A Minibinder for the Helical Face of Lumazine Synthase: Design Notebook

The target is bacterial 6,7-dimethyl-8-ribityllumazine synthase, an enzyme of riboflavin biosynthesis. The site poses a mixed chemical problem. Its helices offer a greasy surface (F25, I26, M31, V32, V35, L39, F89, I92, L120, I124), but charges interrupt it: E28, D36 and E121 are acidic, while R40, R52 and K130 are basic. A binder must cover the oily parts without burying an unpaired charge. Everything reported here, structures and binding effects alike, comes from computation; nothing was measured.

Target sequence: MRVIEGELDAKGLRFGVVVSRFNGFITEPLMVAAVDTLLRHGAASDDIVVVRVPGAWEIPQAAARLCERPDIDAVIALGCLMRGDTIHFDLIAGEVTKGLGALSRGRVPVAFGVLTTDGLEQSIHRAGAKHGNKGGEAAMAAIEQARVCAALRRGGEGAAATTTGGARPRGKRR

The binder is an 80-residue helical minibinder. In its starting model, F8 and F9 sit near target F22, helix 3 lies along E28 to D36, the loop at P42 and L43 meets D36, L39 and R40, and helix 4 covers F25, L120 and I124.

Starting design sequence: HSDDVDEFFEFLPRFLRKSSRLRRLYEKKERALERWLKRGDPLTEGELEELEELEREFFKAFLKLWKEEREEDEEEEEDH

Folding the sequences together gives this model.
């Protein structure tokens, strides 16, 4: 039996962090926790790009553009949608979730850090604690999934001849 | 009842104009964040404690103003 796990080691990985400006006093703590988590696990600050977008509606589009970049290893989506009187909540939350879910099945893992809450107090509680902060959790998932995806790609790129059969001399590999 | 993005943004700017304490907390929080982002290193334990305290105080002050506004609306309805 072979078990593949992703190490929580962000060294050498490049990240795109998409954060909405709408509800920024909630999404900024999410971004702080996410960025701190990446740095704490070895990411270089020059390998983290933060993209600010107007609101949650724009998150999937920006995430898609980041996923298209060959130099990005994972994307982290950060936002906050509060259930309230607006008729737009269910439509926006559904579209954001489906858009990010579709992207996450492509080449680049997309970590979901978009809060969908019943109101302001719940949003504050879920953004206000570093250890339980959804932004930090999304960053951890992004690191792990980037490593898992990379390991799966090596196994699929003819690695059976190079990973199980011993080392090949340099210069003789195709 | 209608509520949307514009109504929510109205609360924050209005509260920042209404309360000098909330405004000072907001500005301190934003400056601390900016200094940290420029440094490009993980938060130190002291920086984490400072940001968490500023966040907590900011949110507490914000919620107090928000709840007071709603209580004033309820009192007007009951006096009606």

Design 1. The substitutions are F9E in a loop, L43V in another loop and L63E in helix 4. The predicted effect is strongly negative, and the current lead stays. In the lead, F9 touches target F22, L43 meets D36 and R40 through its backbone, and L63 covers L120, E121 and I124. The variant has no reliable modelled pose, so its contacts cannot be read. One plausible factor is L63E, which sets an acid beside target E121.

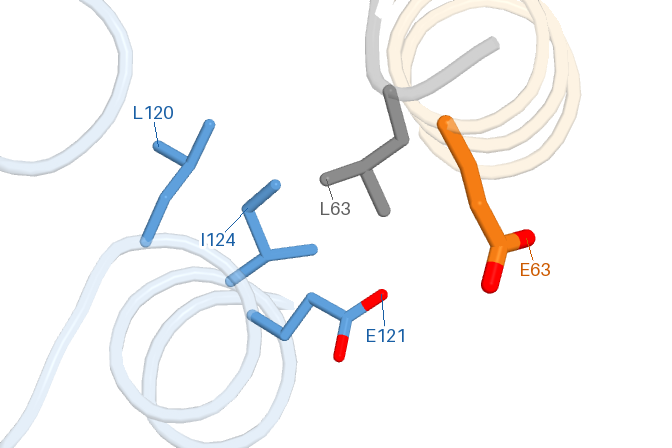
Close-up of L63E, with the old side chain gray, the new one orange and target residues L120, E121 and I124 blue; the variant is laid onto the earlier design's pose. These views use one predicted model apiece and draw its polar contacts as dashes; the text goes by what most predictions agree on, which may be fewer bonds.

Design 2. L33W in helix 3 is paired with G40H in the following loop. This is expected to reduce affinity greatly, so the lead is unchanged. L33 rests against target E28, M31 and V32, while G40 only grazes L39 and S45. No trustworthy pose emerges for the pair. Tryptophan is much larger than leucine and may not fit the same space, though G40H could equally be involved.

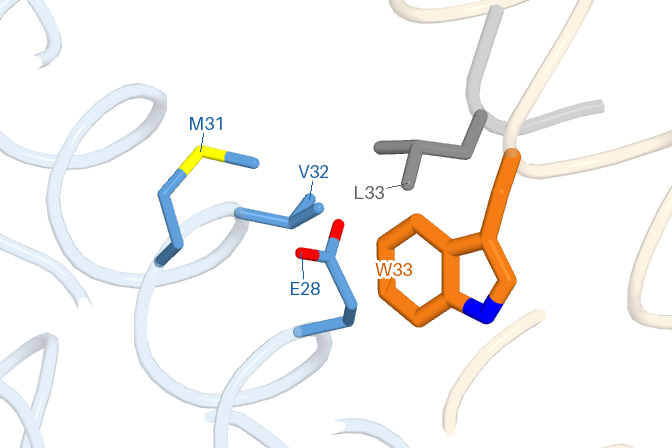
Close-up of L33W, with target residues E28, M31 and V32.

Design 3. D4E in helix 1 joins P42L in the loop after helix 3. The predicted effect is strongly negative; neither substitution is kept. D4 has no steady partner on the target, whereas P42 covers L39 and the R40 side chain. The model gives no dependable pose, and the contacts do not say which change matters. Losing proline's rigidity at 42 is a possible cause.

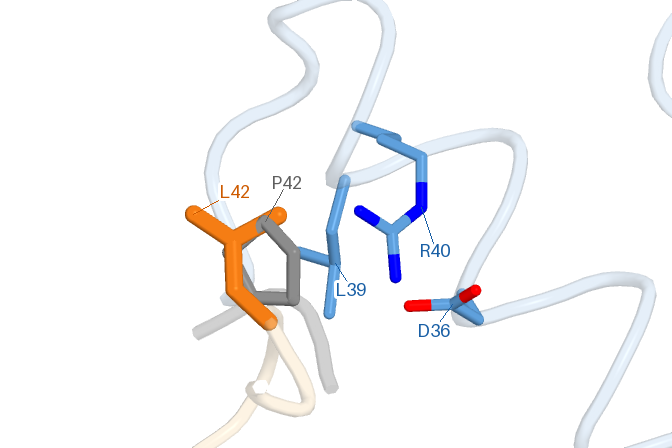
Close-up of P42L, with target residues D36, L39 and R40; the variant is laid onto the earlier design's pose.

Design 4. V5T in helix 1 comes with E55P in helix 4. The pair is expected to reduce affinity, and the lead holds. V5 had touched target F22 and E55 had touched P29; both contacts vanish as the pose shifts. F8 also loses N23 and M82, and F9 loses F22. Proline disfavors the interior of a helix, so E55P may disturb helix 4, but V5T is not separated from it.

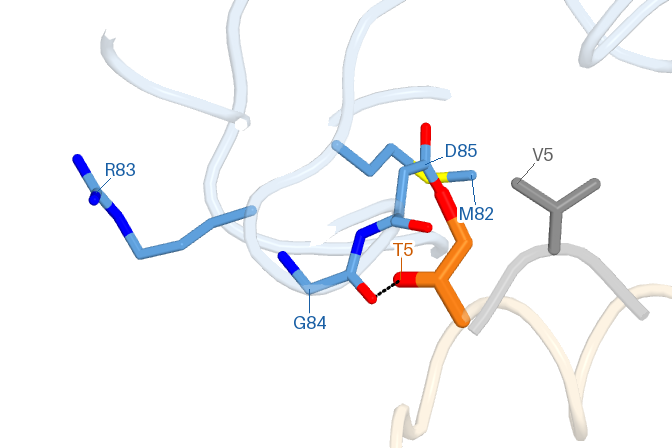
Close-up of V5T, with target residues M82, R83, G84 and D85; the old binder is laid onto the new pose.

Design 5. Two neighbors in one loop change together: P42L and L43Y. The predicted effect is strongly negative, so both are dropped. The binder moves, and positions 42 and 43 lose their steady contacts with target D36, L39 and R40. New touches by D3 on G84, L48 on D36 and L51 on V32 do not make up for it in the prediction. The larger, aromatic tyrosine may not suit this spot.

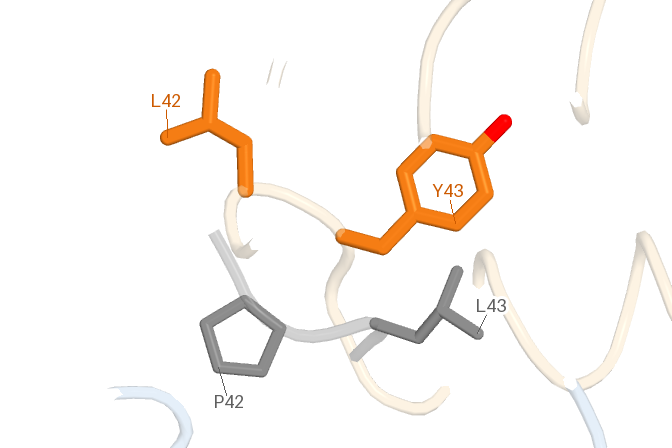
Close-up of P42L and L43Y, the old binder laid onto the new pose; no target residue is close enough to be drawn.

Design 6. L43E in the loop is combined with F58M in helix 4. Affinity is expected to fall sharply, and the lead remains as it was. L43 lies against target D36, and F58 against F25. No reliable pose is available for the variant. Glutamate at 43 would bring a negative charge toward acidic D36, a likely source of repulsion, but F58M changes at the same time.

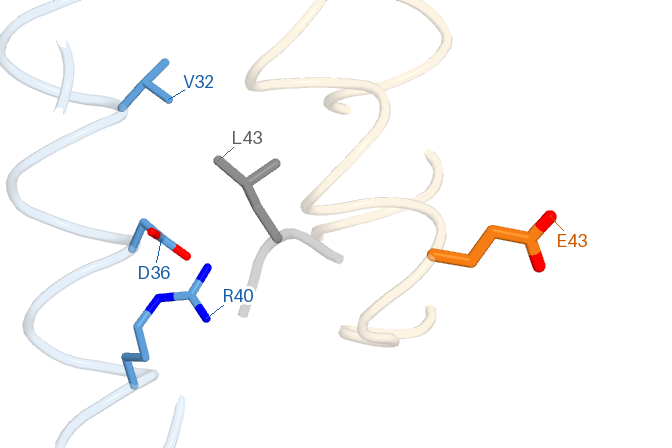
Close-up of L43E, with target residues V32, D36 and R40; the variant is laid onto the earlier design's pose.

Design 7. F8M in the first loop is tried with L12I in helix 2. The predicted effect is neutral, and the lead is not replaced. F8 touches target F22, N23, F25, M82 and L120; M8 keeps F22 and turns to D85 and T86 instead. I12 settles against F25, which L12 only grazed. One greasy side chain replaces another at both positions, which may be why little changes.

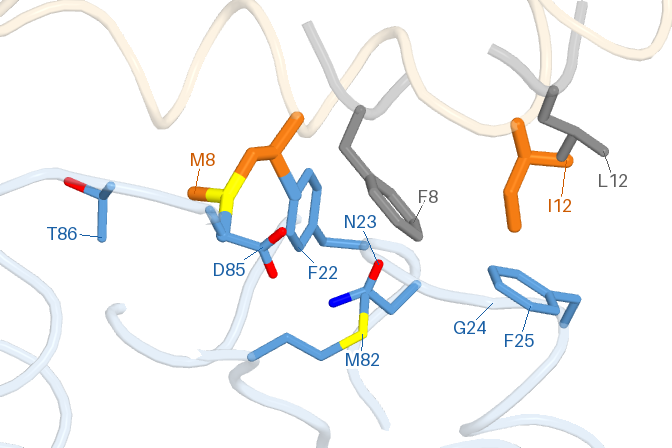
Close-up of F8M and L12I, with target residues F22, N23, G24, F25, M82, D85 and T86.

Design 8. L33M in helix 3 is joined by D41E in the next loop. The pair is expected to enhance affinity and becomes the current lead. M33 still covers target E28 and V32 but gives up M31, which L37 now touches. E41 grazes L39 just as D41 did. Elsewhere, E34 forms a salt bridge with R52, and E30 no longer crowds like-charged E28. The new pairing of opposite charges may contribute.

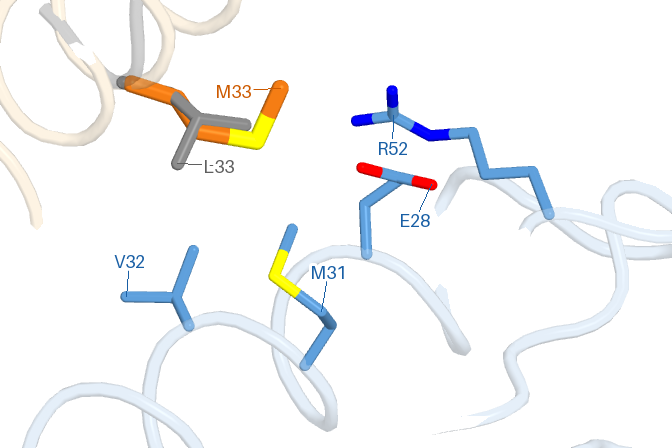
Close-up of L33M, with target residues E28, M31, V32 and R52.

Design 9. F9L and E41Y alter two loops of the new lead. The predicted effect is strongly negative; the lead keeps F9 and E41. Both original residues make only light contact, F9 with target F22 and E41 with L39. The variant yields no dependable pose, so these slight contacts leave the size of the drop unexplained.

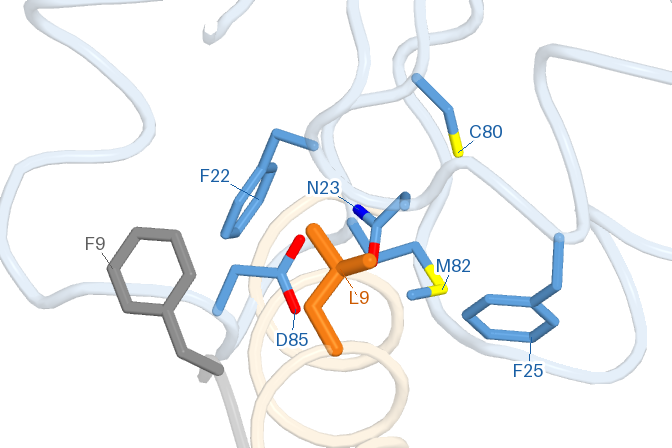
Close-up of F9L, with target residues F22, N23, F25, C80, M82 and D85; the variant is laid onto the earlier design's pose.

Design 10. L37W in helix 3 is combined with F62N and K67R in helix 4. Affinity is expected to drop greatly, and none of the three is retained. W37 trades target M31 for V35, N62 merely brushes F25 and L120 where F62 had covered them, and R67 preserves the salt bridge with E121. The pose shifts, costing F8 its contact with F22 and E34 its salt bridge with R52. Polar asparagine probably suits the greasy surface near 62 poorly.

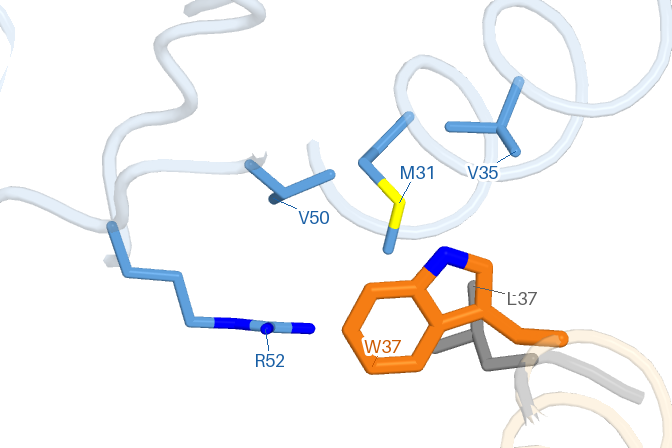
Close-up of L37W, with target residues M31, V35, V50 and R52.

Design 11. F9S in the loop accompanies F58V and F59V in helix 4. The predicted effect is close to nil, so the lead stands. S9 rests on target F22, and V58 still meets F25. V59 keeps I124 but gives up F25 and I26, while L63 loses E121. Valine is smaller than phenylalanine yet still greasy, which may soften the loss.

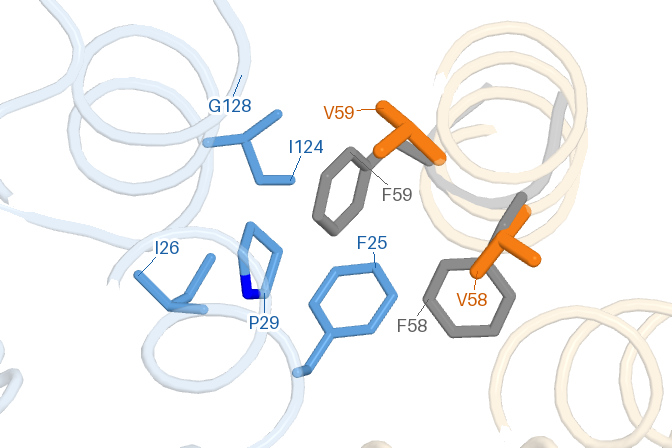
Close-up of F58V and F59V, with target residues F25, I26, P29, I124 and G128.

Design 12. P42I in the loop is paired with L48F at helix 4. This is expected to reduce affinity greatly, and the lead is untouched. P42 covers target L39 and R40, while L48 only skims K130. With no trustworthy pose, the two effects cannot be divided. As with leucine at 42, isoleucine lacks proline's rigidity.

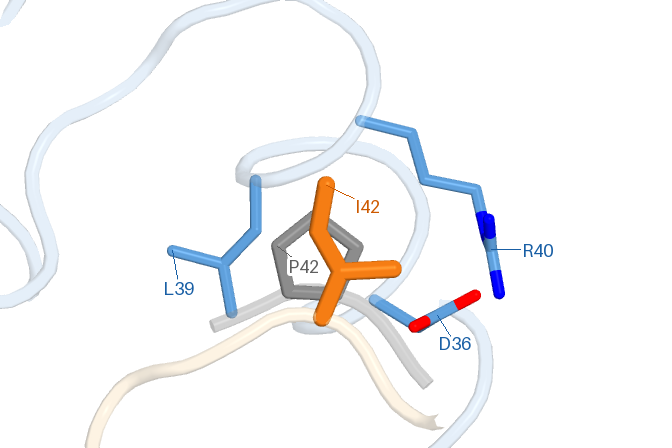
Close-up of P42I, with target residues D36, L39 and R40.

Design 13. F8Y in the first loop goes with R56E in helix 4. The predicted effect is positive, and the pair is carried forward as the current lead. Before the change, F8 touches target F22, G84 and T86; Y8 now only grazes F22. Position 56 has no steady target contact with either residue. The listed contacts therefore do not explain the gain.

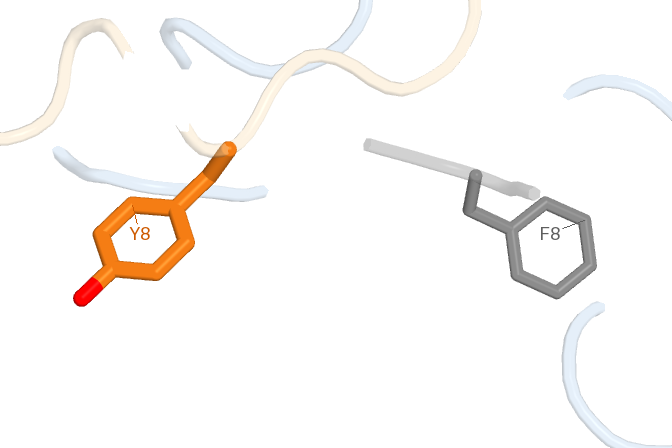
Close-up of F8Y, the old binder laid onto the new pose; no target residue is close enough to be drawn.

Design 14. D3N in helix 1 is tested with L43A in the loop. The pair is expected to reduce affinity, and the lead is kept. Position 3 has no steady contact either way. A43 retains the backbone hydrogen bonds to target D36 and R40 but no longer covers D36, and L37 gains V35. Alanine's small side chain probably leaves too little contact here.

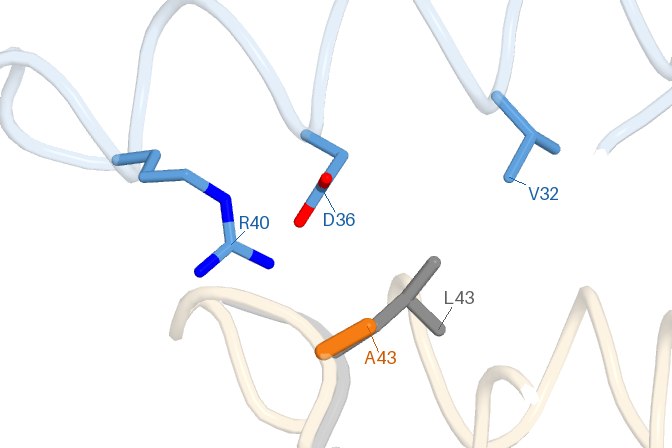
Close-up of L43A, with target residues V32, D36 and R40.

Design 15. Three loop positions change: F9L, E41M and P42A. The predicted effect is strongly negative, so all three are set aside. F9 rests on target F22, E41 skims L39, and P42 covers L39 and R40. No reliable pose is found, and the drop cannot be assigned to one position. P42A does remove both the ring and some of the surface that meets L39.

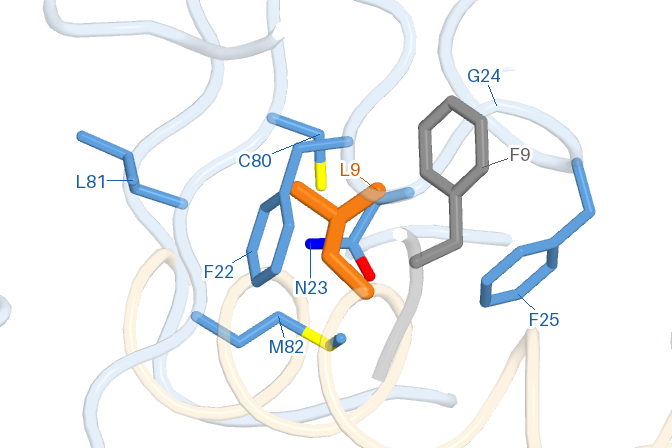
Close-up of F9L, with target residues F22, N23, G24, F25, C80, L81 and M82; the variant is laid onto the earlier design's pose.

Design 16. F9D in the loop and W66F in helix 4 are combined. Predicted affinity is essentially unchanged, and the lead stays in place. D9 only grazes target F22, while F66 maintains the contact with L120 that W66 made. K67 loses its salt bridge with E121. Aromatic character survives at 66, which may help explain the small effect.

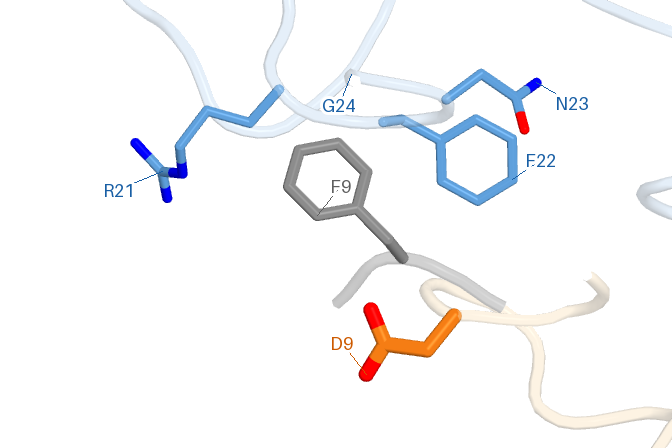
Close-up of F9D, with target residues R21, F22, N23 and G24.

Design 17. F9M is joined by F62E in helix 4. The predicted effect is negative, and the lead remains. M9 still touches target F22. E62 stays against F25 but loses L120, and E10 lets go of F22. An acidic side chain is a poor match for the greasy surface near 62, a likely but not isolated cause.

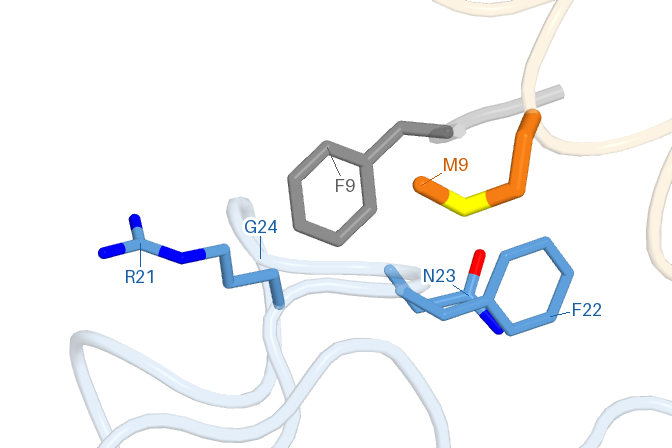
Close-up of F9M, with target residues R21, F22, N23 and G24.

Design 18. F9E, L43H and F62I span two loops and helix 4. Together they are expected to enhance affinity, and they enter the current lead. E9 has no steady target contact. H43 keeps the backbone hydrogen bonds to target D36 and R40, still covers D36 and adds a side-chain hydrogen bond to it. I62 holds F25 but gives up L120; L51 gains A129, and F59 loses F25. Polar histidine plausibly suits acidic D36 better than leucine does.

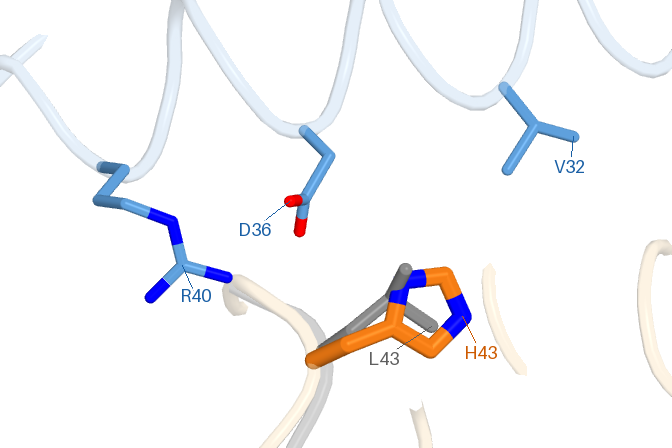
Close-up of L43H, with target residues V32, D36 and R40.

Design 18 is the overall best, and its predicted affinity is far better than that of the starting design. It carries F8Y, F9E, L33M, D41E, L43H, R56E and F62I. In its confident final model, Y8 covers target F22, H88, F89 and I92 and hydrogen-bonds to the backbone of F89, while D4 hydrogen-bonds to H88.

Final design sequence: HSDDVDEYEEFLPRFLRKSSRLRRLYEKKERAMERWLKRGEPHTEGELEELEELEEEFFKAILKLWKEEREEDEEEEEDH

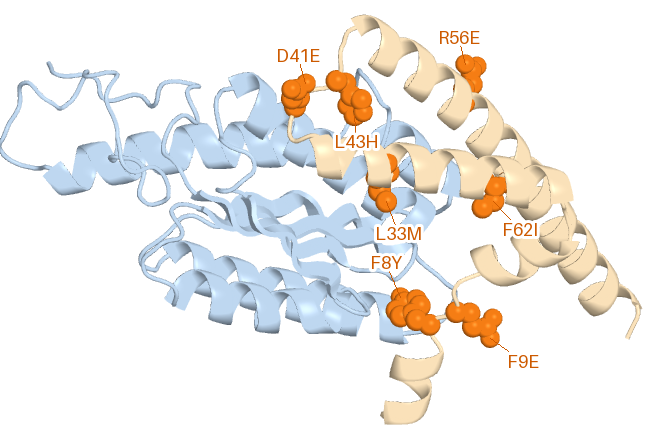
The whole final complex, with the target pale blue, the binder pale orange and the side chains that differ from the start shown as orange spheres.

What this target wants, as far as the predictions show, is a greasy binder surface with polar groups placed where the target can answer them. On helix 4, positions 58, 59, 62, 63 and 66 carry much of the contact with F25, I26, L120 and I124. Valine is tolerated at 58 and 59, and isoleucine at 62 belongs to the best design; asparagine and glutamate at 62, and glutamate at 63, all appear in designs that fare worse. On helix 3, position 33 favors a slim, flexible greasy side chain such as methionine over tryptophan, and W36 stays throughout, covering V32, V35, D36 and L39.

The loop at 42 and 43 looks sensitive. Every replacement of P42 tried (leucine, isoleucine, alanine) falls in a design predicted to do far worse, so keeping proline is the safer choice, although other changes always came with it. At 43, next to acidic D36, histidine is favored; valine, tyrosine, glutamate and alanine all accompany losses.

Near F22, position 8 accepts phenylalanine, methionine or tyrosine, with tyrosine in the best design. Position 9 seems not to need a greasy residue: serine and aspartate appear in neutral designs and glutamate in the best one, though glutamate also appears in a poor one. The predictions advise against acids facing D36 or E121, polar groups against the oily helices, and proline within helix 4. Because substitutions were always made in groups, each of these preferences remains an inference rather than an isolated effect.